# Reading a nanobody interface on phosphoglycerate mutase

Target, phosphoglycerate mutase from Skermanella: MVTKTVHLVRHGSHVLPPGVLAGRLSGVKLSDAGREQAYRAAERLAKAGPVDAVQCSPLERTCETAIIIAERLGLVPVQVDALVEISFGGWTGSSFEELEEREDWRRWNHFRSGTRPPGGETMAEVQARALRHMETLADGSATVLVSHCDVIRALLTHWLGMPTDLLLRLEIAPASISTVEIGPWGPRILRINEEA

Starting nanobody: QVQLQESGGGLVEAGGSLRLSCLGSGLSISDYEMGWFRQAPGKEREFVASIFAADGATNYADSVKGRFTISRDNAKNTVYLQMSSLKPEDTAVYYCAGAPAGRPQVWGQGTQVTVSS

In silico complex, binder last:
């Protein structure tokens, strides 16, 4: 019986001013604190056992986090589109003050499973692409996947059998590590939101 | 079948320059994230530089920033490491590595760089 291990890592803290929905905006880089968080995550992962690959969402903050981790682990990081942040569509770049006045944004926060950002992705679509990617990982491998809070939540809610509308009950801190073993009989979650 | 082959290593005086090449065969480097690592005697292998396939962004270890440049030539299926201002501590076997999505990282055989004081 062969399992594969997945370490889900949220990118470190970024520099975008507070109160703005970053989404897939370009130019959003790690803060100094975010880099420090990534270094600590890298040390924790180095002690967790062998890692065969480091993969990341193509956004700058996730790539920067993955580079720090991969450098420590002796690996070349790999960009994977399936790990990219949910598309918020027309909400992208708006202030939260502006968003709080929108009925569709309020529905999103209360009824996420039934809401689509204008021109964006649903949580079900995010979950599906992330899960399909899990199937591509080699049996017996250990892979670090650097992604975004709600992508990690989408995976964890699926593996926990947890309704999507309850995803905010999962705290996923910057650079936190959530570890899952996936085998022929299903997943076993070993850790959620581990700080390094 | 999939192979990475380094060349261009040798003996060079401190302050000198050297260009390493990494030729891919059985793979198209345009589909691979590429990087260079090095291993000095008695030490662990360490990261030197990497270059992403999609956007060409480059990354460097702090110890080589400003002195080393990674580049790729997809038409020649080759990745380069241009090394300048070489120091004795740069002495190591240099390895090329390529990472495809969903598969283990591929390594070259290594090329020796020796920097004399």
């Amino acid at each position: 019986m062969v399992t594969k291990t997945v370490h889900l890592v949220r990118h470190g803290s970024h520099v975008l001013p507070p109160g703005v929905l970053a989404g897939r905006l370009s130019g959003v880089k790690l803060s100094d604190a975010g880099r420090e968080q990534a270094y600590r995550a890298a040390e924790r992962l180095a002690k967790a056992g062998p890692v065969d690959a480091v993969q990341c969402s193509p956004l700058e903050r996730t790539c920067e986090t993955a580079i720090i981790i991969a450098e420590r682990l002796g690996l070349v990081p790999v960009q994977v589109d399936a790990l990219v942040e949910i598309s918020f569509g027309g909400w992208t770049g708006s202030s939260f003050e502006e968003l709080e006045e929108r009925e569709d944004w309020r529905r999103w926060n209360h009824f996420r499973s039934g809401t689509r950002p204008p021109g964006g992705e649903t949580m079900a679509e995010v979950q599906a692409r992330a899960l399909r990617h899990m199937e591509t990982l080699a049996d017996g491998s250990a892979t670090v996947l650097v992604s975004h809070c709600d992508v990690i939540r989408a995976l964890l809610t699926h593996w926990l059998g947890m309704p999507t509308d309850l995803l905010l009950r999962l705290e996923i801190a910057p650079a936190s590590i959530s570890t899952v073993e996936i085998g022929p009989w299903g997943p076993r979650i070993l850790r959620i939101n581990e700080e390094a | 079948q999939v192979q990475l082959q380094e060349s261009g290593g040798g003996l060079v005086e401190a302050g000198g320059s050297l260009r390493l090449s990494c030729l891919g065969s059985g793979l198209s480097i345009s589909d691979y994230e590429m990087g260079w690592f090095r291993q000095a005697p008695g030490k662990e292998r360490e990261f030197v530089a990497s270059i992403f396939a999609a956007d060409g962004a480059t990354n460097y270890a702090d110890s080589v920033k400003g002195r080393f440049t990674i580049s790729r030539d997809n038409a020649k299926n080759t990745v380069y490491l241009q090394m300048s201002s070489l120091k004795p501590e740069d002495t190591a076997v240099y390895y090329c590595a390529g990472a495809p999505a969903g598969r283990p990282q591929v390594w070259g055989q290594g090329t020796q760089v020796t920097v004399s004081s």

Numbering runs sequentially along each chain, without an antibody scheme. Every structure here, and every gain, loss or tie, is computed rather than measured.

The site joins a target helix bearing C63, I67 and E71 to a loop spanning G74 to Q79. Binder F47, F52 and N59 rest on the helix, while binder E33, F37, F52, A99 and Q105 meet the loop. Each design is compared with the template, the best design so far.

## Design 1

What does P100V do in CDR3?

Result: The modelled interface deteriorates sharply. Proline only grazes target V78, yet with valine no reliable binding pose emerges. That faint contact explains little; the branched side chain may disturb CDR3's shape.

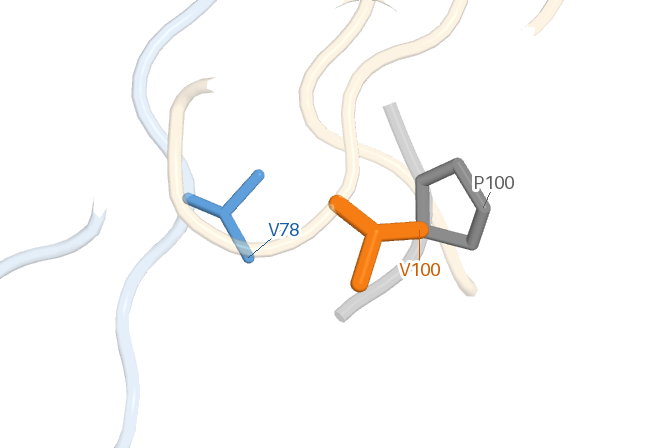
P100V overlaid on the template's pose near target V78, with the old side chain gray, the new orange and target residues blue. These views use one predicted model apiece and draw its polar contacts as dashes; the text counts only contacts that most of the models share.

## Design 2

How does E33R+A99V, in CDR1 and CDR3, fare?

Result: A large deterioration follows, leaving the placement uncertain. In the template, binder E33 lies against target P77 and V78 and hydrogen-bonds to Q79's backbone, while binder A99 touches target V76. Charge reversal or added bulk could be responsible.

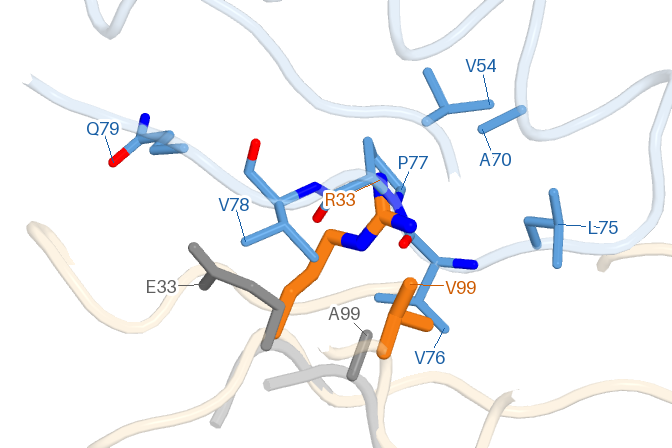
E33R+A99V overlaid on the template's pose near target V76, P77, V78 and Q79.

## Design 3

What follows from F52P+A99S, in CDR2 and CDR3?

Result: The modelled interface deteriorates badly and has no dependable geometry. Binder F52 spans target C63, I67, P77 and Q79, a reach proline lacks. Serine also brings polarity beside greasy target V76, so either change may hurt.

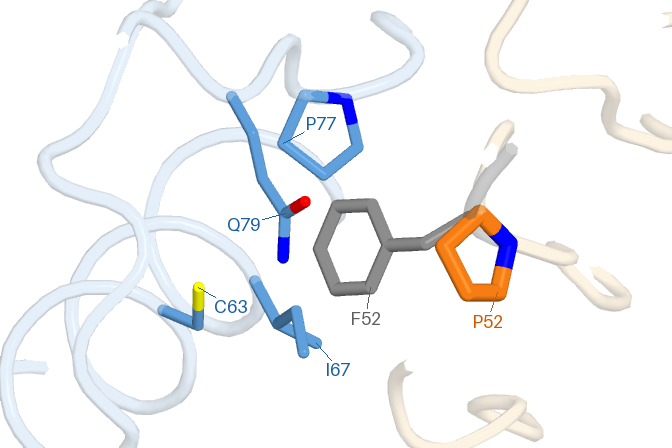
F52P overlaid on the template's pose near target C63, I67, P77 and Q79.

## Design 4

What about G35M+F52L, in CDR1 and CDR2?

Result: This pair does far worse, with no trustworthy pose. Leucine stays hydrophobic but lacks F52's flat ring. Methionine might crowd target V76, which the glycine only brushes.

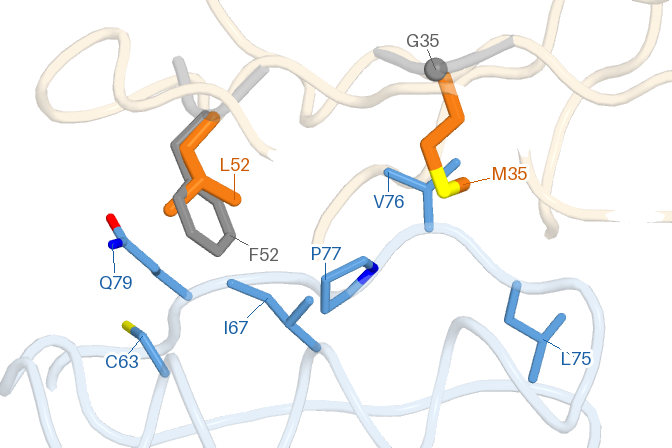
G35M+F52L overlaid on the template's pose near target C63, I67, V76 and P77.

## Design 5

How does the interface respond to D55N+A99I, in CDR2 and CDR3?

Result: It deteriorates steeply, and the model cannot settle the binder. Asparagine removes a charge that only skims target Q79. Isoleucine, the more drastic change, may be too big against target V76, though neither is isolated.

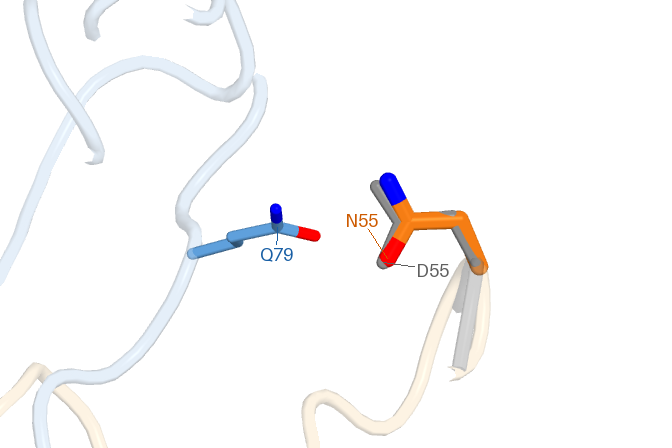
D55N overlaid on the template's pose near target Q79.

## Design 6

What does G35V+F52W do in CDR1 and CDR2?

Result: The modelled interface deteriorates greatly, and its arrangement becomes unclear. Both changes add volume, valine near target V76 and tryptophan where phenylalanine bridges the target's helix and loop. Crowding is plausible.

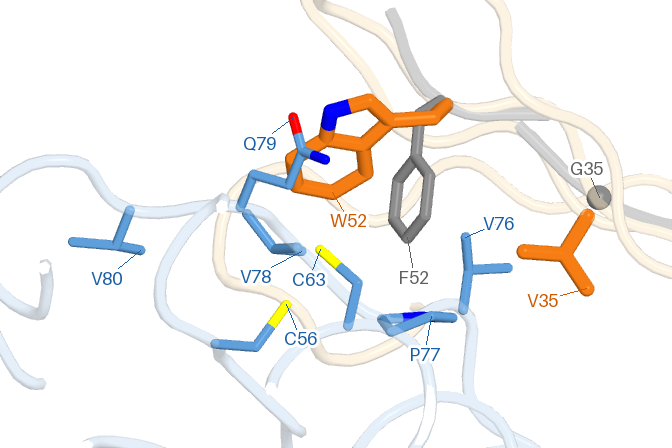
G35V+F52W overlaid on the template's pose near target C63, V76, P77 and Q79.

## Design 7

How does E33V+Q105E, in CDR1 and CDR3, compare?

Result: It falls far behind, without a credible pose. Binder Q105 hydrogen-bonds to the backbone of target G74 and V76, and glutamate lacks its donor group. Valine's side chain likewise cannot replace E33's bond to target Q79.

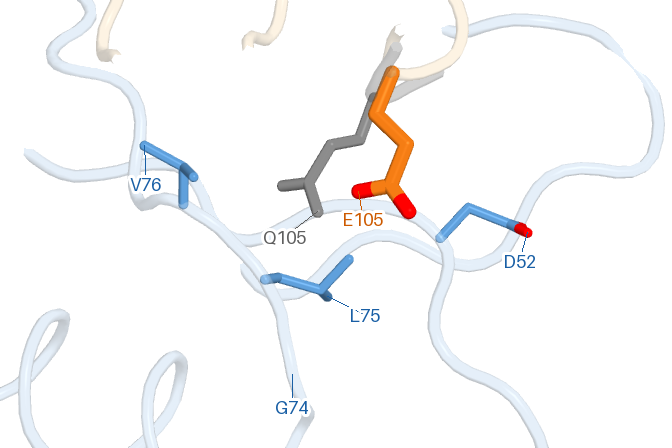
Q105E overlaid on the template's pose near target G74, L75 and V76.

## Design 8

What comes of F52Y+A101D, in CDR2 and CDR3?

Result: The deterioration is large, and the docking is unresolved. Tyrosine adds a hydroxyl near target C63 and I67; aspartate puts charge where alanine grazes target V78. Burying either polar group could be costly.

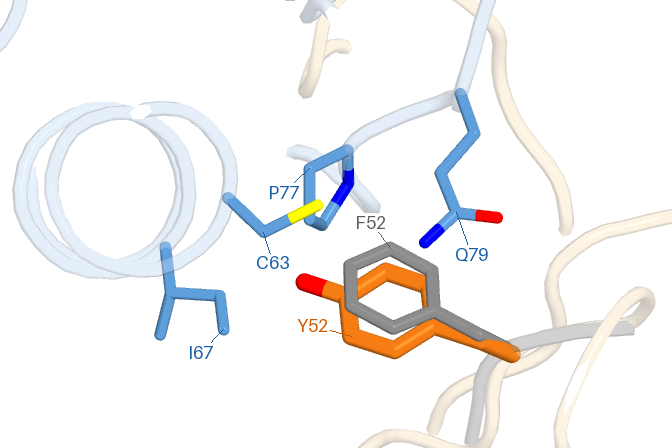
F52Y overlaid on the template's pose near target C63, I67, P77 and Q79.

## Design 9

What about S50V+G102T, in CDR2 and CDR3?

Result: The modelled interface improves, and this becomes the template. Where serine skims target V76, valine nestles against target I67, which binder F47 now reaches too. Threonine turns glycine's glancing contact with target T136 into packing. Better hydrophobic contact probably helps, but the credit cannot be divided.

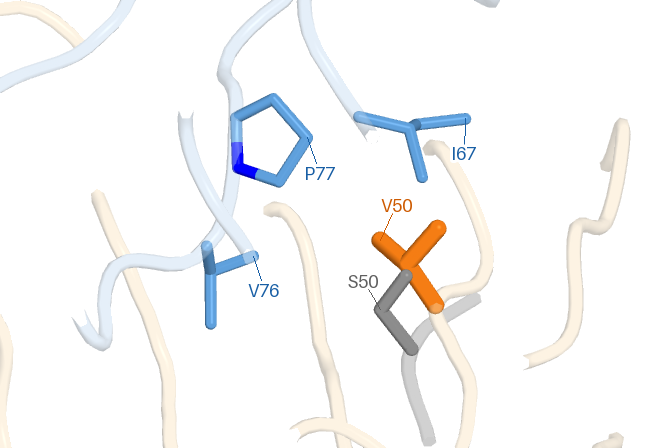
S50V beside target I67, V76 and P77.

## Design 10

How does F52K+D55P, both in CDR2, fare?

Result: A severe deterioration leaves no reliable pose. Lysine brings charge to the largely nonpolar patch around target I67 and P77, and proline may distort the binder's turn near target Q79.

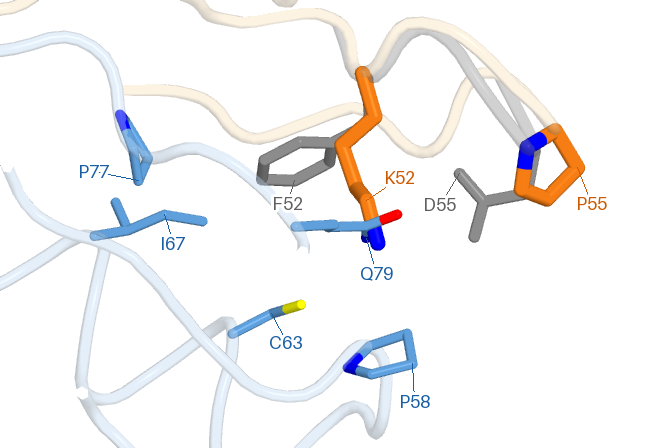
F52K+D55P overlaid on the template's pose near target C63, I67, P77 and Q79.

## Design 11

What does A57R do in CDR2?

Result: The modelled interface holds about level, so the template stays. Alanine makes no lasting contact, whereas arginine hydrogen-bonds to target P58's backbone and leans on target C63. The cost of immobilizing a long side chain may offset these gains.

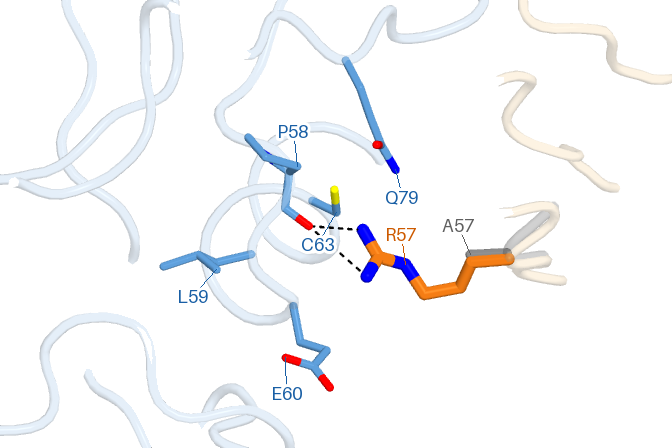
A57R beside target P58, E60 and C63.

## Design 12

What follows from Q105F in CDR3?

Result: The modelled interface deteriorates drastically, and the binder's position becomes uncertain. Phenylalanine could cover target L75 and V76 as glutamine does, but cannot hydrogen-bond to the backbone of target G74 and V76. This lone change suggests those bonds matter, though bulk may contribute.

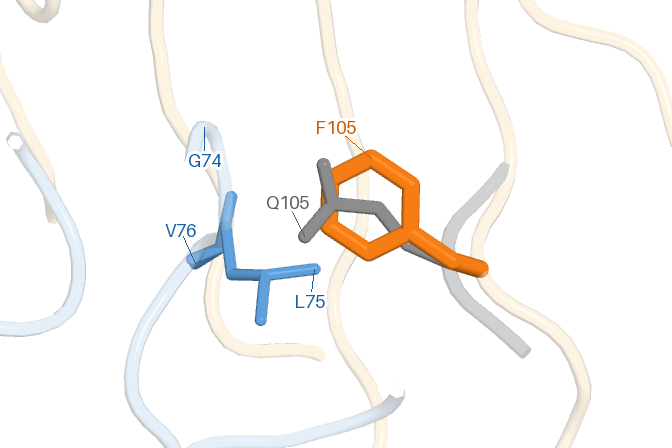
Q105F overlaid on the template's pose near target G74, L75 and V76.

## Design 13

How does A97R+A101G, both in CDR3, compare?

Result: It fares much worse and yields no convincing pose. Arginine may not fit where alanine brushes target V76. Glycine could keep binder A101's backbone hydrogen bond to target Q55, but might loosen CDR3.

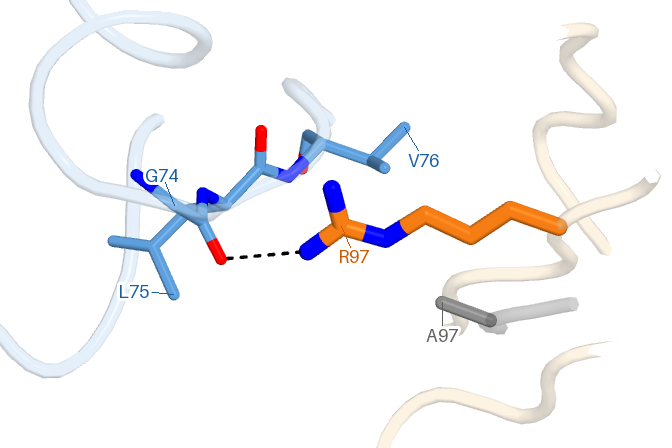
A97R beside target G74, L75 and V76.

## Design 14

What comes of F52W+A99Y, in CDR2 and CDR3?

Result: The modelled interface deteriorates heavily, with no settled placement. Larger rings replace side chains already in contact with target I67 and V76, respectively, and may force the proteins apart.

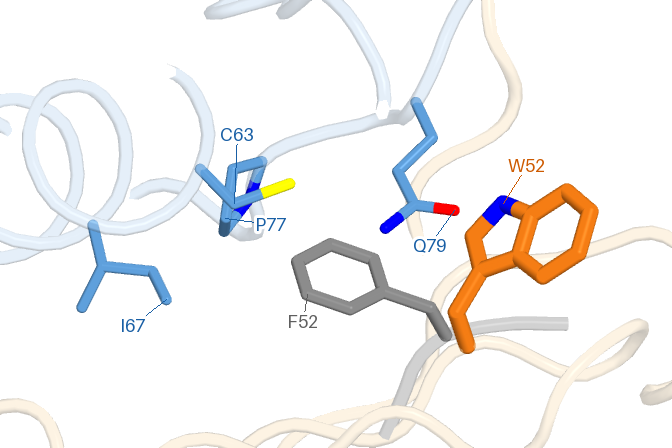
F52W overlaid on the template's pose near target C63, I67, P77 and Q79.

## Design 15

What does E33S do in CDR1?

Result: The modelled interface improves, and the template takes up this change. Serine keeps the contact with target V78 and hydrogen-bonds to the backbone of target P77 instead of Q79. Binder D55 gains a hydrogen bond to target Q79. A short, neutral hydroxyl appears to suit this stretch of backbone.

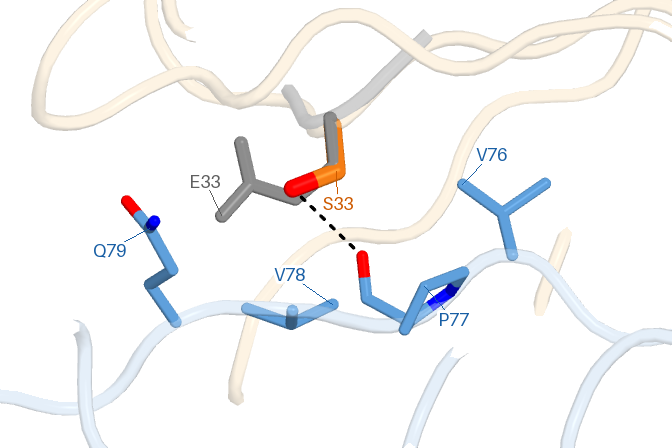
E33S beside target P77, V78 and Q79.

## Design 16

How does the interface respond to G35A in CDR1?

Result: It is essentially unchanged, and the template keeps glycine. The added methyl presses on target V76, which glycine only skims, but binder Q105 loses its packing there. One contact seems to replace another.

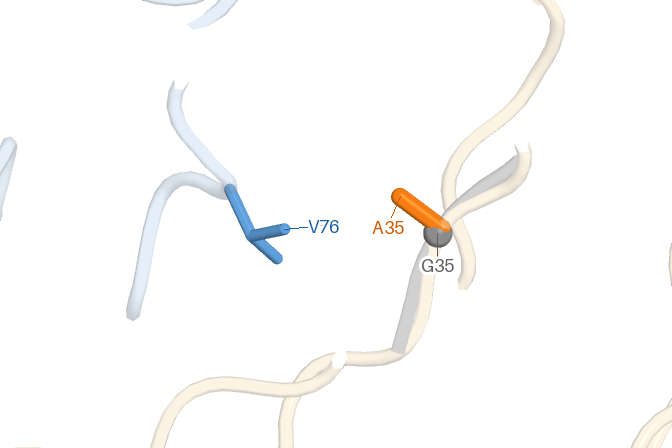
G35A beside target V76.

## Design 17

What about A57R+P100R, in CDR2 and CDR3?

Result: The modelled interface improves, and both changes enter the template. Unlike alanine, binder R57 bonds to target P58's backbone and lies against target C63 and E60, whose charge complements it. Binder R100 only grazes target V78, as proline does, so proline is evidently not essential. A57R alone was neutral on an earlier template; the gain cannot be assigned to either arginine.

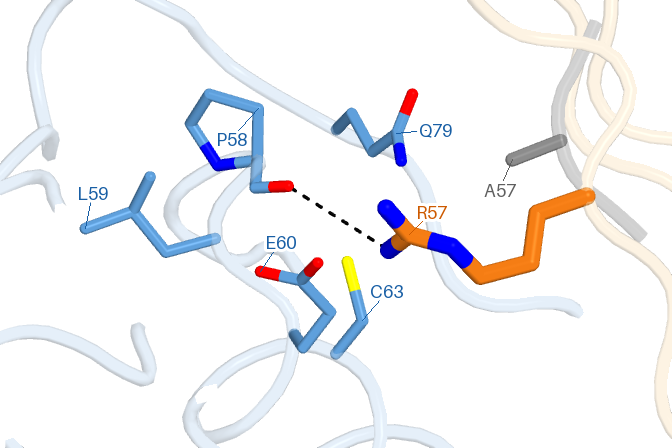
A57R beside target P58, E60 and C63.

## Design 18

How does S33E+V50S, in CDR1 and CDR2, fare?

Result: The modelled interface scarcely shifts in quality, and the template stands. Glutamate trades serine's bond to target P77's backbone for one to Q79's, and S50 gives up valine's packing on target I67 and P77. Binder F52 loses target V78, and binder R57 loses target E60. The contacts do not explain why these losses cost so little.

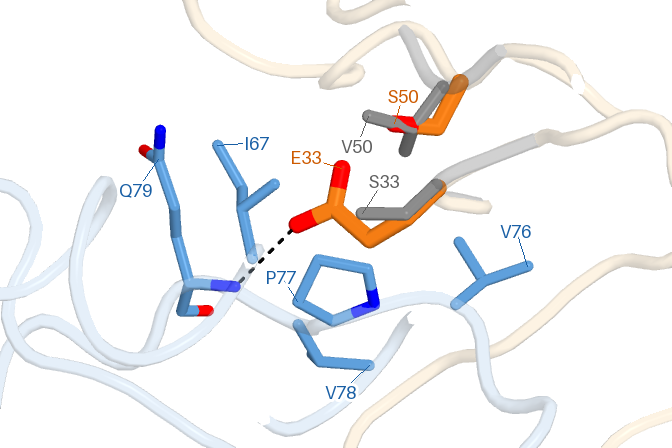
S33E+V50S beside target I67, P77, V78 and Q79.

## What this target wants

Design 17 is the best overall. It carries E33S+S50V+A57R+P100R+G102T, and its confidently modelled interface improves greatly on the start.

Final sequence: QVQLQESGGGLVEAGGSLRLSCLGSGLSISDYSMGWFRQAPGKEREFVAVIFAADGRTNYADSVKGRFTISRDNAKNTVYLQMSSLKPEDTAVYYCAGARATRPQVWGQGTQVTVSS

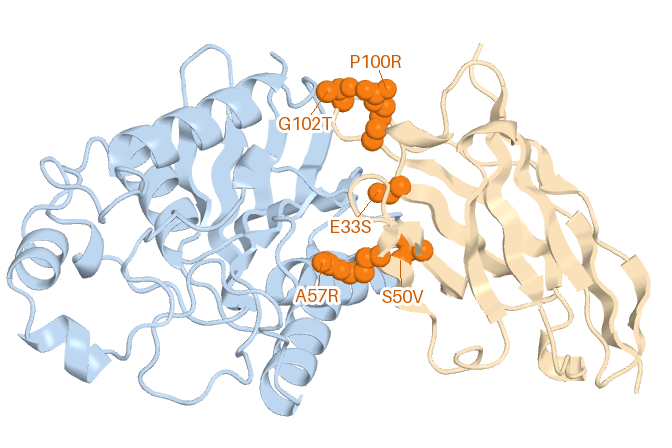
The final complex, with the target pale blue, the binder pale orange and side chains differing from the start as orange spheres.

The predictions favor hydrophobic cover for the target's helix and loop, pinned by hydrogen bonds to its backbone. Binder F52 bridges target C63, I67 and P77 to Q79, while framework F37 covers target G74 to V76 and F47 meets target E71. Every design replacing F52 or A99 deteriorates, though always alongside a second change. Binder 105 favors glutamine, whose amide bonds to the backbone of target G74 and V76.

Serine at binder 33 and a compact hydrophobe at 50 suit the target's P77 and I67 region, although reverting both on the final template is about neutral. At the rim, binder D55 bonds to target Q79, and R57 reaches target P58 and E60. T102 and R100 each arrive in an improving pair, with their own contributions unknown.

The predictions argue against phenylalanine at binder 105 and valine at 100. Less directly, they discourage replacing F52 or putting anything larger than alanine at binder 35, 97 or 99, near target V76.